# Mutating a minibinder against a Cellulomonas DUF3806 protein

The target is a DUF3806 domain-containing protein from Cellulomonas, or possibly one domain of it.

Target sequence: MTAHTLAPRPEVAPLNAAELVFVAQHRELVAGLCGGSVTPEALGSLYDRVLVTWAASPAADRADAEQLVRAFGIALGDLVVALSPGTGWASSTDEAGTELALTHPGVDVLVYPLGVVARRWSAGETGWLAGYPDEIARGLAELAAAGS

Starting binder sequence: SFPDYAEIFRDLADELREFIERIRRRGNFNELSEDEVEELIEKLERLSEVYRAAAPELDDEQIKEFRKLFAEFLDVNKELDDVTEEYIKRKRRR

Folding the sequences together gives this model.
């Protein structure tokens, strides 16, 4: 008998106080930058402009990409929550550490919006974000229906 | 007007920084209380609201000052990141 036959799932928990503030601070940063309602279209347009401007800027003039990725990741997750009944923010912890995630009670899969943005940003991808919240919300609904 | 919103923004940012510094000085002995979470969130919401209100009617000279407000908004966010990341990391321990 070996330990690898009992691989643990990530531990999922409600957000603690610091995580609630972390979500709120990045949510409000994006709201400020959008200048109005944070819709999928507004967020996608902002993301594309910010990434293109950032990538074209001399390194000395660039804003911190990590902070921008966090902000867009939180805003992306918020849009998925708004489109996906029952979905909410949670803390996901495993051997590698703690990461903010979206959970749905009828679905055994976690969504990691900060990671999604980090990978797409690192690859220089534009044009994807506006449609992504709907894609995720539909995927969660399909998985929830399949499990019933 | 923009000069008024910029002054309000800076006053709010200073209040938020002072609050963050008080939390930081407590170190690892304290958690954020529900009241402190609510206060931080309210201050962030107000700061964002004033920032948005400052933007609509800028002349050329005011655009330079507005860019400074954006940088200040990012700086406040980074200061808060330092605090929240420490508490998030401690969640991994039992």
């Amino acid at each position: 008998m070996t330990a690898h036959t009992l691989a643990p799932r990530p531990e999922v928990a409600p957000l603690n106080a610091a995580e609630l503030v972390f979500v709120a601070q990045h949510r409000e940063l994006v709201a400020g930058l959008c200048g109005g309602s944070v819709t999928p279209e507004a967020l996608g347009s902002l993301y594309d402009r910010v990434l293109v401007t950032w990538a074209a800027s001399p390194a000395a003039d660039r804003a911190d990409a990590e902070q921008l990725v966090r902000a867009f990741g939180i805003a992306l997750g918020d849009l998925v929550v708004a489109l996906s009944p029952g979905t909410g923010w949670a803390s996901s912890t495993d051997e590698a550490g703690t990461e903010l995630a979206l959970t749905h009670p009828g679905v055994d899969v976690l969504v990691y919006p900060l990671g999604v943005v980090a990978r797409r940003w690192s690859a220089g991808e534009t044009g994807w974000l506006a449609g992504y919240p709907d894609e995720i919300a539909r995927g969660l609904a399909e998985l929830a229906a399949a499990g019933s | 007007s923009f000069p008024d919103y910029a002054e309000i923004f800076r006053d709010l940012a200073d209040e938020l920084r002072e609050f963050i510094e008080r939390i930081r000085r407590r170190g690892n002995f304290n958690e954020l209380s529900e009241d402190e979470v609510e206060e931080l969130i309210e201050k962030l919401e107000r700061l964002s609201e004033v920032y948005r209100a400052a933007a609509p009617e800028l002349d050329d000279e005011q655009i330079k000052e507005f860019r400074k407000l954006f940088a200040e908004f990012l700086d406040v966010n980074k200061e808060l990141d330092d605090v929240t990341e420490e508490y998030i990391k401690r969640k991994r321990r039992r």

All structures and binding outcomes here are computed predictions, and none comes from a laboratory measurement.

## The contact surfaces of binder helices 2 and 3

Ser48, in binder helix 2, rests against target Glu28 and hydrogen-bonds to the backbone of Glu28 and Gly32. What does S48A do to the starting design?

Prediction: The variant underperforms in silico, so the starting design remains the running best. Alanine still touches Glu28 but has no hydroxyl, and the lost hydrogen bonds probably account for the cost in this setting.

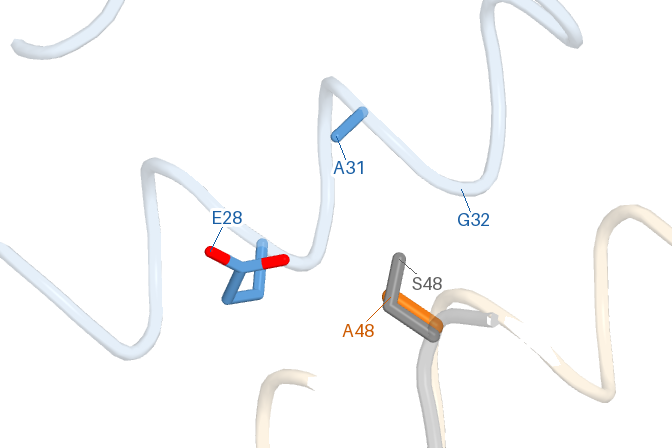
S48A beside target Glu28, Ala31 and Gly32, with the old side chain in gray, the new one in orange and target residues in blue. These views use one predicted model apiece and draw its polar contacts as dashes; the text counts only contacts that most of the models share.

Tyr87, in binder helix 3, lies against target Ala18. How does the larger ring of Y87W fare?

Prediction: The mutation is predicted to be neutral and is not kept. Tryptophan only grazes target Asn16 and Ala18, and binder Lys78 loses its salt bridge to target Asp64. The extra ring area seems to find little to cover.

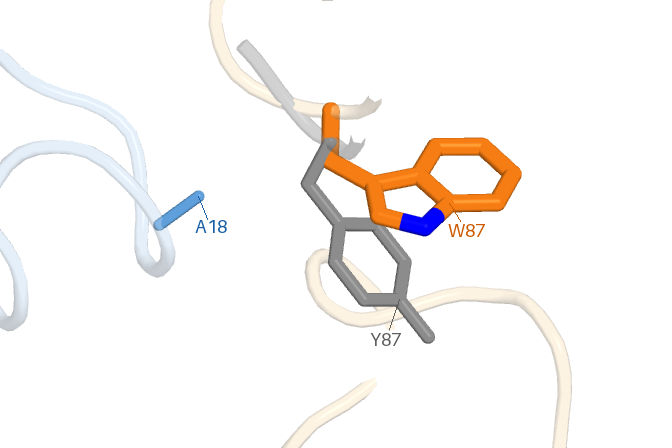
Y87W next to target Ala18.

Binder Val37, in helix 2, contacts target Ala17. What follows from trimming it with V37A?

Prediction: Predicted binding is about the same, and valine stays. Alanine still reaches Ala17. Binder Leu32 and Ile41 gain packing, while binder Ser48 and Asn77 each give up a hydrogen bond, so the changes may cancel.

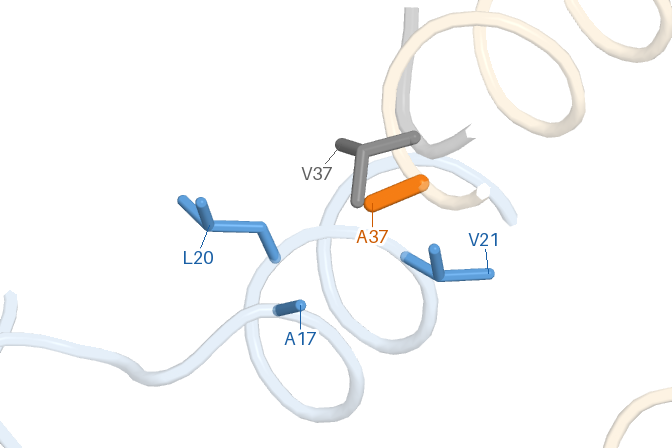
V37A with target Ala17, Leu20 and Val21.

Asp81, in binder helix 3, hydrogen-bonds to target Gln25 and forms a salt bridge with target Arg70. What happens when D81R reverses its charge?

Prediction: The variant is far less likely to bind, by the model, and is discarded. No reliable bound arrangement emerges. A long, positive side chain would plausibly crowd this spot and repel Arg70.

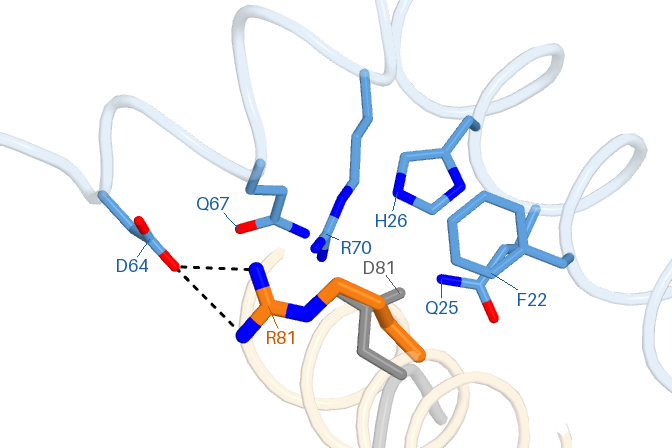
D81R among target Phe22, Gln25, His26, Asp64, Gln67 and Arg70.

Binder Leu44, in helix 2, sits against target Ala24 and Gln25. What is the effect of L44H?

Prediction: The mutation is computed to be highly unfavorable and is dropped. The binder can no longer be placed with confidence. A flat, polar ring is probably a poor substitute for leucine where the helices meet closely.

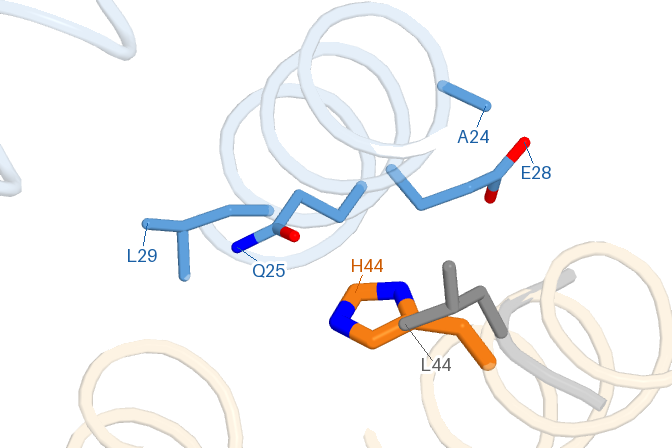
L44H with target Ala24, Gln25, Glu28 and Leu29.

D81G removes the side chain with which binder Asp81 engages target Gln25 and Arg70. How does this variant compare?

Prediction: It outperforms the running best in silico and takes its place. Glycine only brushes Gln25, but contacts appear elsewhere: binder Phe29 meets target Ala17, binder Asn30 hydrogen-bonds to the backbone of target Ala18, and binder Tyr51 reaches target Leu33. Together with the arginine result, this suggests that room at position 81 matters more than the salt bridge.

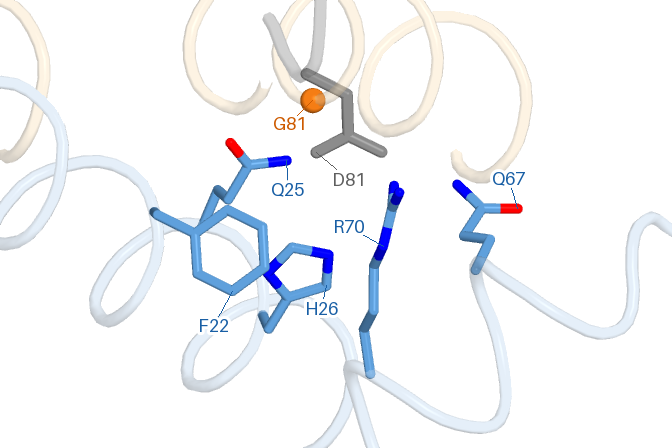
D81G with target Phe22, Gln25, His26, Gln67 and Arg70.

Arg52, in binder helix 2, lies across target Ala31, Gly32 and Gly35. What does R52G do on top of D81G?

Prediction: Predicted binding is stronger, and the running best now carries both glycines. Gly52 makes only faint contact with target Gly32 and Gly35, while binder Ser48 gains a hydrogen bond to the side chain of target Glu28. Arginine had no salt bridge here, and removing its bulk may let the helix settle more comfortably.

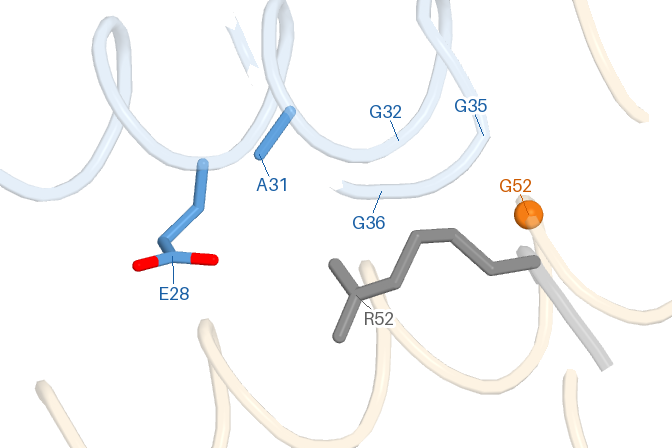
R52G with target Glu28, Ala31, Gly32, Gly35 and Gly36.

## The face along target Val21 to Gly32

Binder Leu40, in helix 2, makes a hydrophobic contact with target Val21. How does L40Y fare?

Prediction: The variant underperforms badly in silico and is set aside. The model finds no convincing complex. Tyrosine is longer, stiffer and tipped with a hydroxyl, so it probably cannot fit the space that leucine fills.

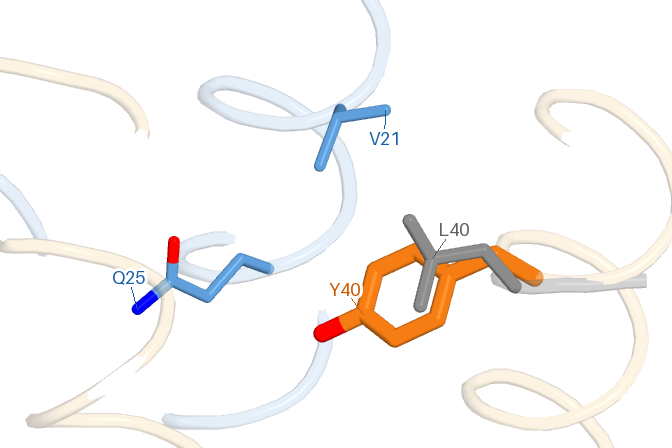
L40Y beside target Val21 and Gln25.

Binder Ser48 now hydrogen-bonds to the side chain of target Glu28 as well as the backbone of Glu28 and Gly32. What does S48A do in this background?

Prediction: This time it is predicted to be neutral, and serine is retained. Alanine again keeps only the packing against Glu28. The contacts do not explain why the earlier cost disappears, but the value of the hydroxyl seems to depend on the rest of the design.

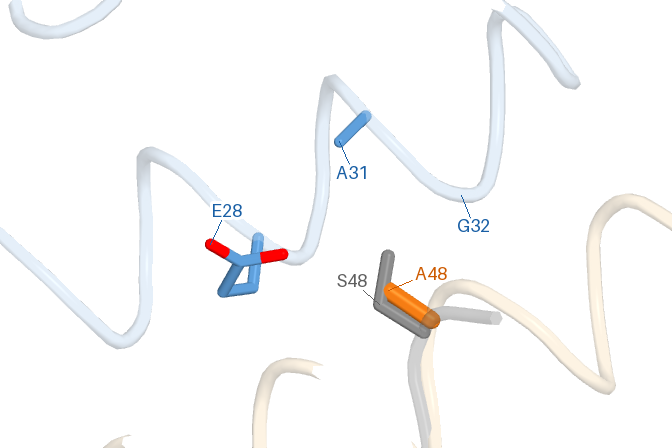
S48A in the binder containing Gly52 and Gly81, with target Glu28, Ala31 and Gly32.

Asn77, in binder helix 3, hydrogen-bonds to target Gln25 and Gln67 through its side chain, and to Gln25 through its backbone. What comes of N77H?

Prediction: Predicted binding is much weaker, so asparagine stays. Histidine still bonds to Gln25 and packs against it and Leu29, but the link to Gln67 is gone. Binder Thr84 loses its hydrogen bond to target Gln25, and binder Leu44 its contact with target Ala24. The ring may shift the helices out of their preferred fit.

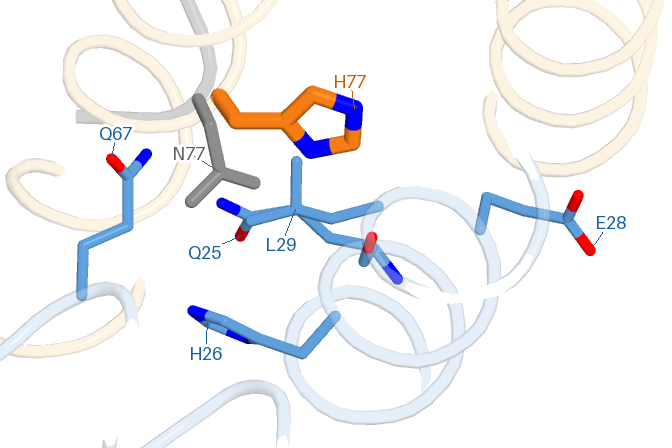
N77H with target Gln25, His26, Glu28, Leu29 and Gln67.

Binder Glu45, in helix 2, rests against target Glu28 despite their like charges. What does shortening it with E45D do?

Prediction: The mutation is predicted to be strongly deleterious and is rejected. Aspartate has the same contact and the same nearby negative charge, so the contacts leave the drop unexplained. Possibly the shorter side chain is less able to turn its charge away, and aspartate also tends to suit helices less well.

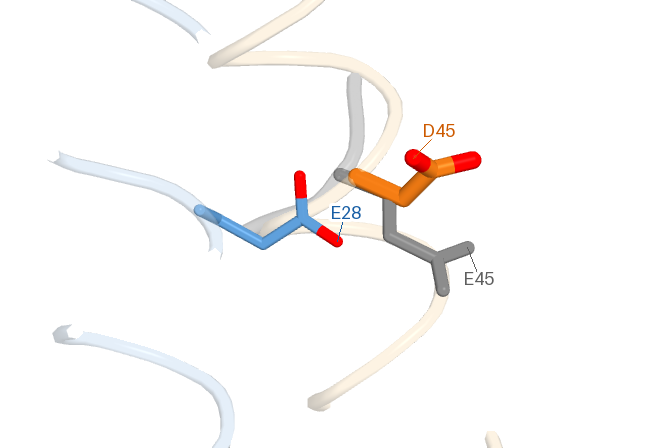
E45D beside target Glu28.

N77F puts a nonpolar ring in place of binder Asn77, the hydrogen-bonding partner of target Gln25 and Gln67. How does it compare?

Prediction: By the model, this variant is much less likely to bind, and it is not adopted. Phenylalanine packs against target Gln25, Glu28 and Leu29 but makes no hydrogen bonds. As with histidine, binder Phe73 gains contact with target Gly32 and Leu33 while binder Thr84 loses its bond to Gln25. Both results suggest that a ring is too bulky here.

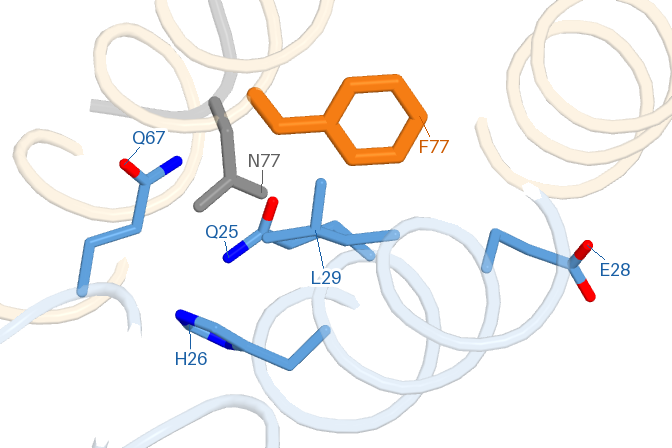
N77F with target Gln25, His26, Glu28, Leu29 and Gln67.

Binder Phe73, in helix 3, covers target Leu29. What is the result of F73L?

Prediction: It is computed to be very unfavorable, and phenylalanine remains. Leucine still touches Leu29, though binder Ile88 loses contact with target Thr98. The smaller side chain may fill the space between the helices less completely, but the contacts alone do not account for so large an effect.

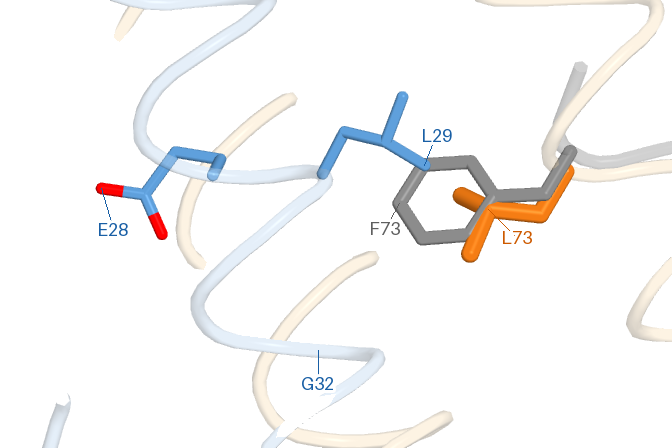
F73L with target Glu28, Leu29 and Gly32.

## The edges of the interface

Arg94, at the binder's C terminus, has no lasting contact with the target. What does R94K do?

Prediction: Predicted binding is essentially unchanged, and the mutation is not carried forward. Lysine also stays clear of the target and preserves the charge, which probably explains the result. Elsewhere, binder Glu85 gains packing against target Arg70 and binder Arg92 leaves target Thr98.

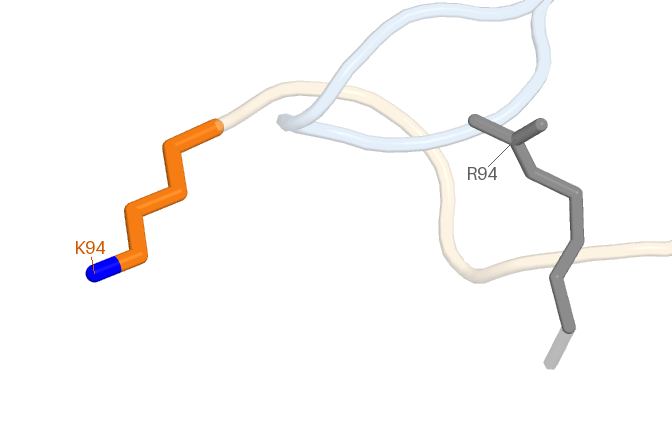
R94K, with the old binder laid onto the new pose and no target residue near enough to be drawn.

Phe29, in the binder loop before helix 2, touches target Ala18 and Val21. How does F29V fare?

Prediction: The mutation is predicted to be beneficial and joins D81G and R52G in the running best. Valine keeps only the Ala18 contact, but neighboring Asn30 now packs against target Asn16 and hydrogen-bonds to the backbone of Ala17. Binder Glu85 reaches target Phe22, while binder Thr84 loses packing and binder Asn77 loses a hydrogen bond to target Gln25. A smaller side chain may let the loop approach the start of the target helix.

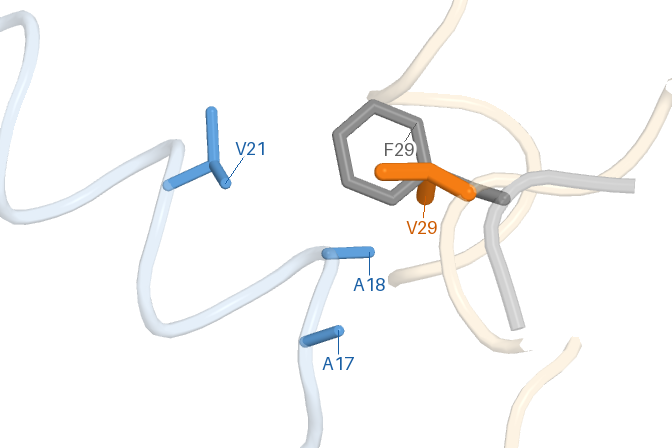
F29V with target Ala17, Ala18 and Val21.

Binder Leu74, in helix 3, contacts target Leu29 and hydrogen-bonds through its backbone to target Gln67. What does L74M change?

Prediction: The variant performs on a par with the running best in silico, so leucine stays. Methionine keeps both interactions and adds packing against target Gln67 and Leu68, and binder Asn77 regains its bond to target Gln25. The site seems to accept either hydrophobic side chain, and the extra contacts bring no clear predicted gain.

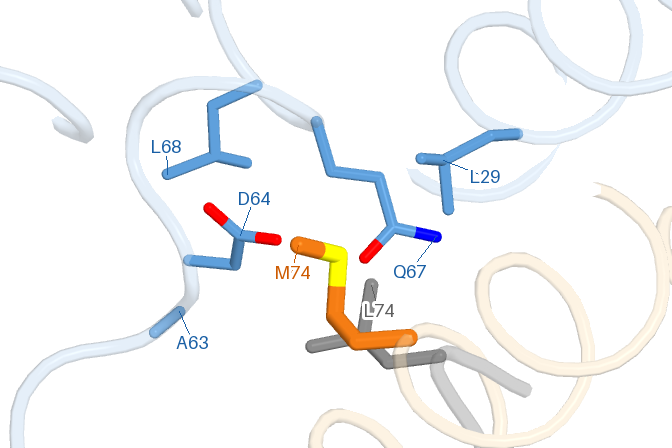
L74M with target Leu29, Ala63, Asp64, Gln67 and Leu68.

Binder Gly52 only skims target Gly32 and Gly35. What happens with G52K?

Prediction: Predicted binding is far weaker, and glycine is kept. Lysine lies across target Ala31, Gly32 and Gly35 as arginine did, and binder Ser48 loses its hydrogen bond to the Gly32 backbone. Both long, positive residues trail glycine, perhaps because they hold helix 2 away from the target.

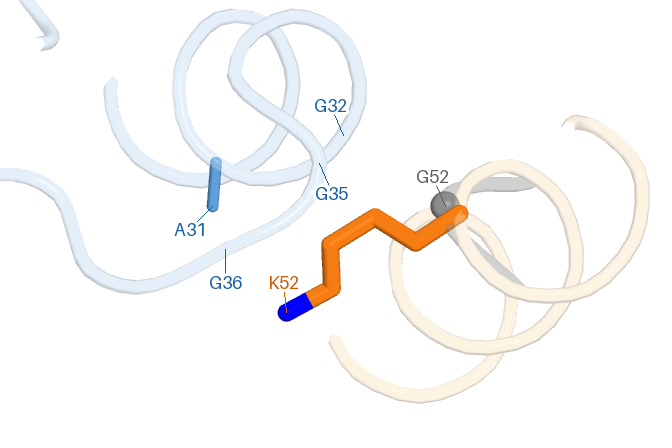
G52K with target Ala31, Gly32, Gly35 and Gly36.

## What the target wants from a binder

The best design overall carries F29V, R52G and D81G. It far outperforms the starting design in silico, and its interface is modelled with confidence.

Final binder sequence: SFPDYAEIFRDLADELREFIERIRRRGNVNELSEDEVEELIEKLERLSEVYGAAAPELDDEQIKEFRKLFAEFLDVNKELGDVTEEYIKRKRRR

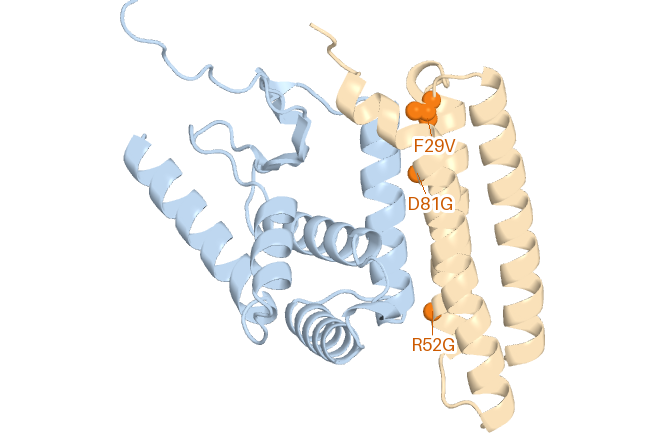
The whole final complex, with the target in pale blue, the binder in pale orange and the side chains that differ from the start as orange spheres.

The predictions favor a close, largely hydrophobic fit along the target helix from Ala17 to Leu33. Binder Leu40 and Leu44 supply aliphatic side chains against target Val21, Ala24 and Gln25, and binder Phe73 supplies an aromatic ring over target Leu29, where leucine or methionine serves at neighboring position 74. Binder Ile41, Tyr51, Phe70, Leu80 and Ile88 extend the packing, though none is tested by mutation.

Among polar residues, the model prefers a compact asparagine at binder position 77, facing target Gln25, and glutamate over aspartate at 45, beside target Glu28. Binder Ser48 bonds to the target backbone, although its predicted value depends on context. Binder Asn30 ties the loop to target Ala17 and Ala18, and binder Glu85 pairs with target Arg70.

Every predicted gain comes from a smaller side chain: valine at binder position 29 and glycine at 52 and 81. The predictions argue against long, positive residues at 52 and 81, against the rings tried at 40, 44 and 77, and against shrinking Phe73 to leucine. They are indifferent to the mutations tried at 37, 87 and 94.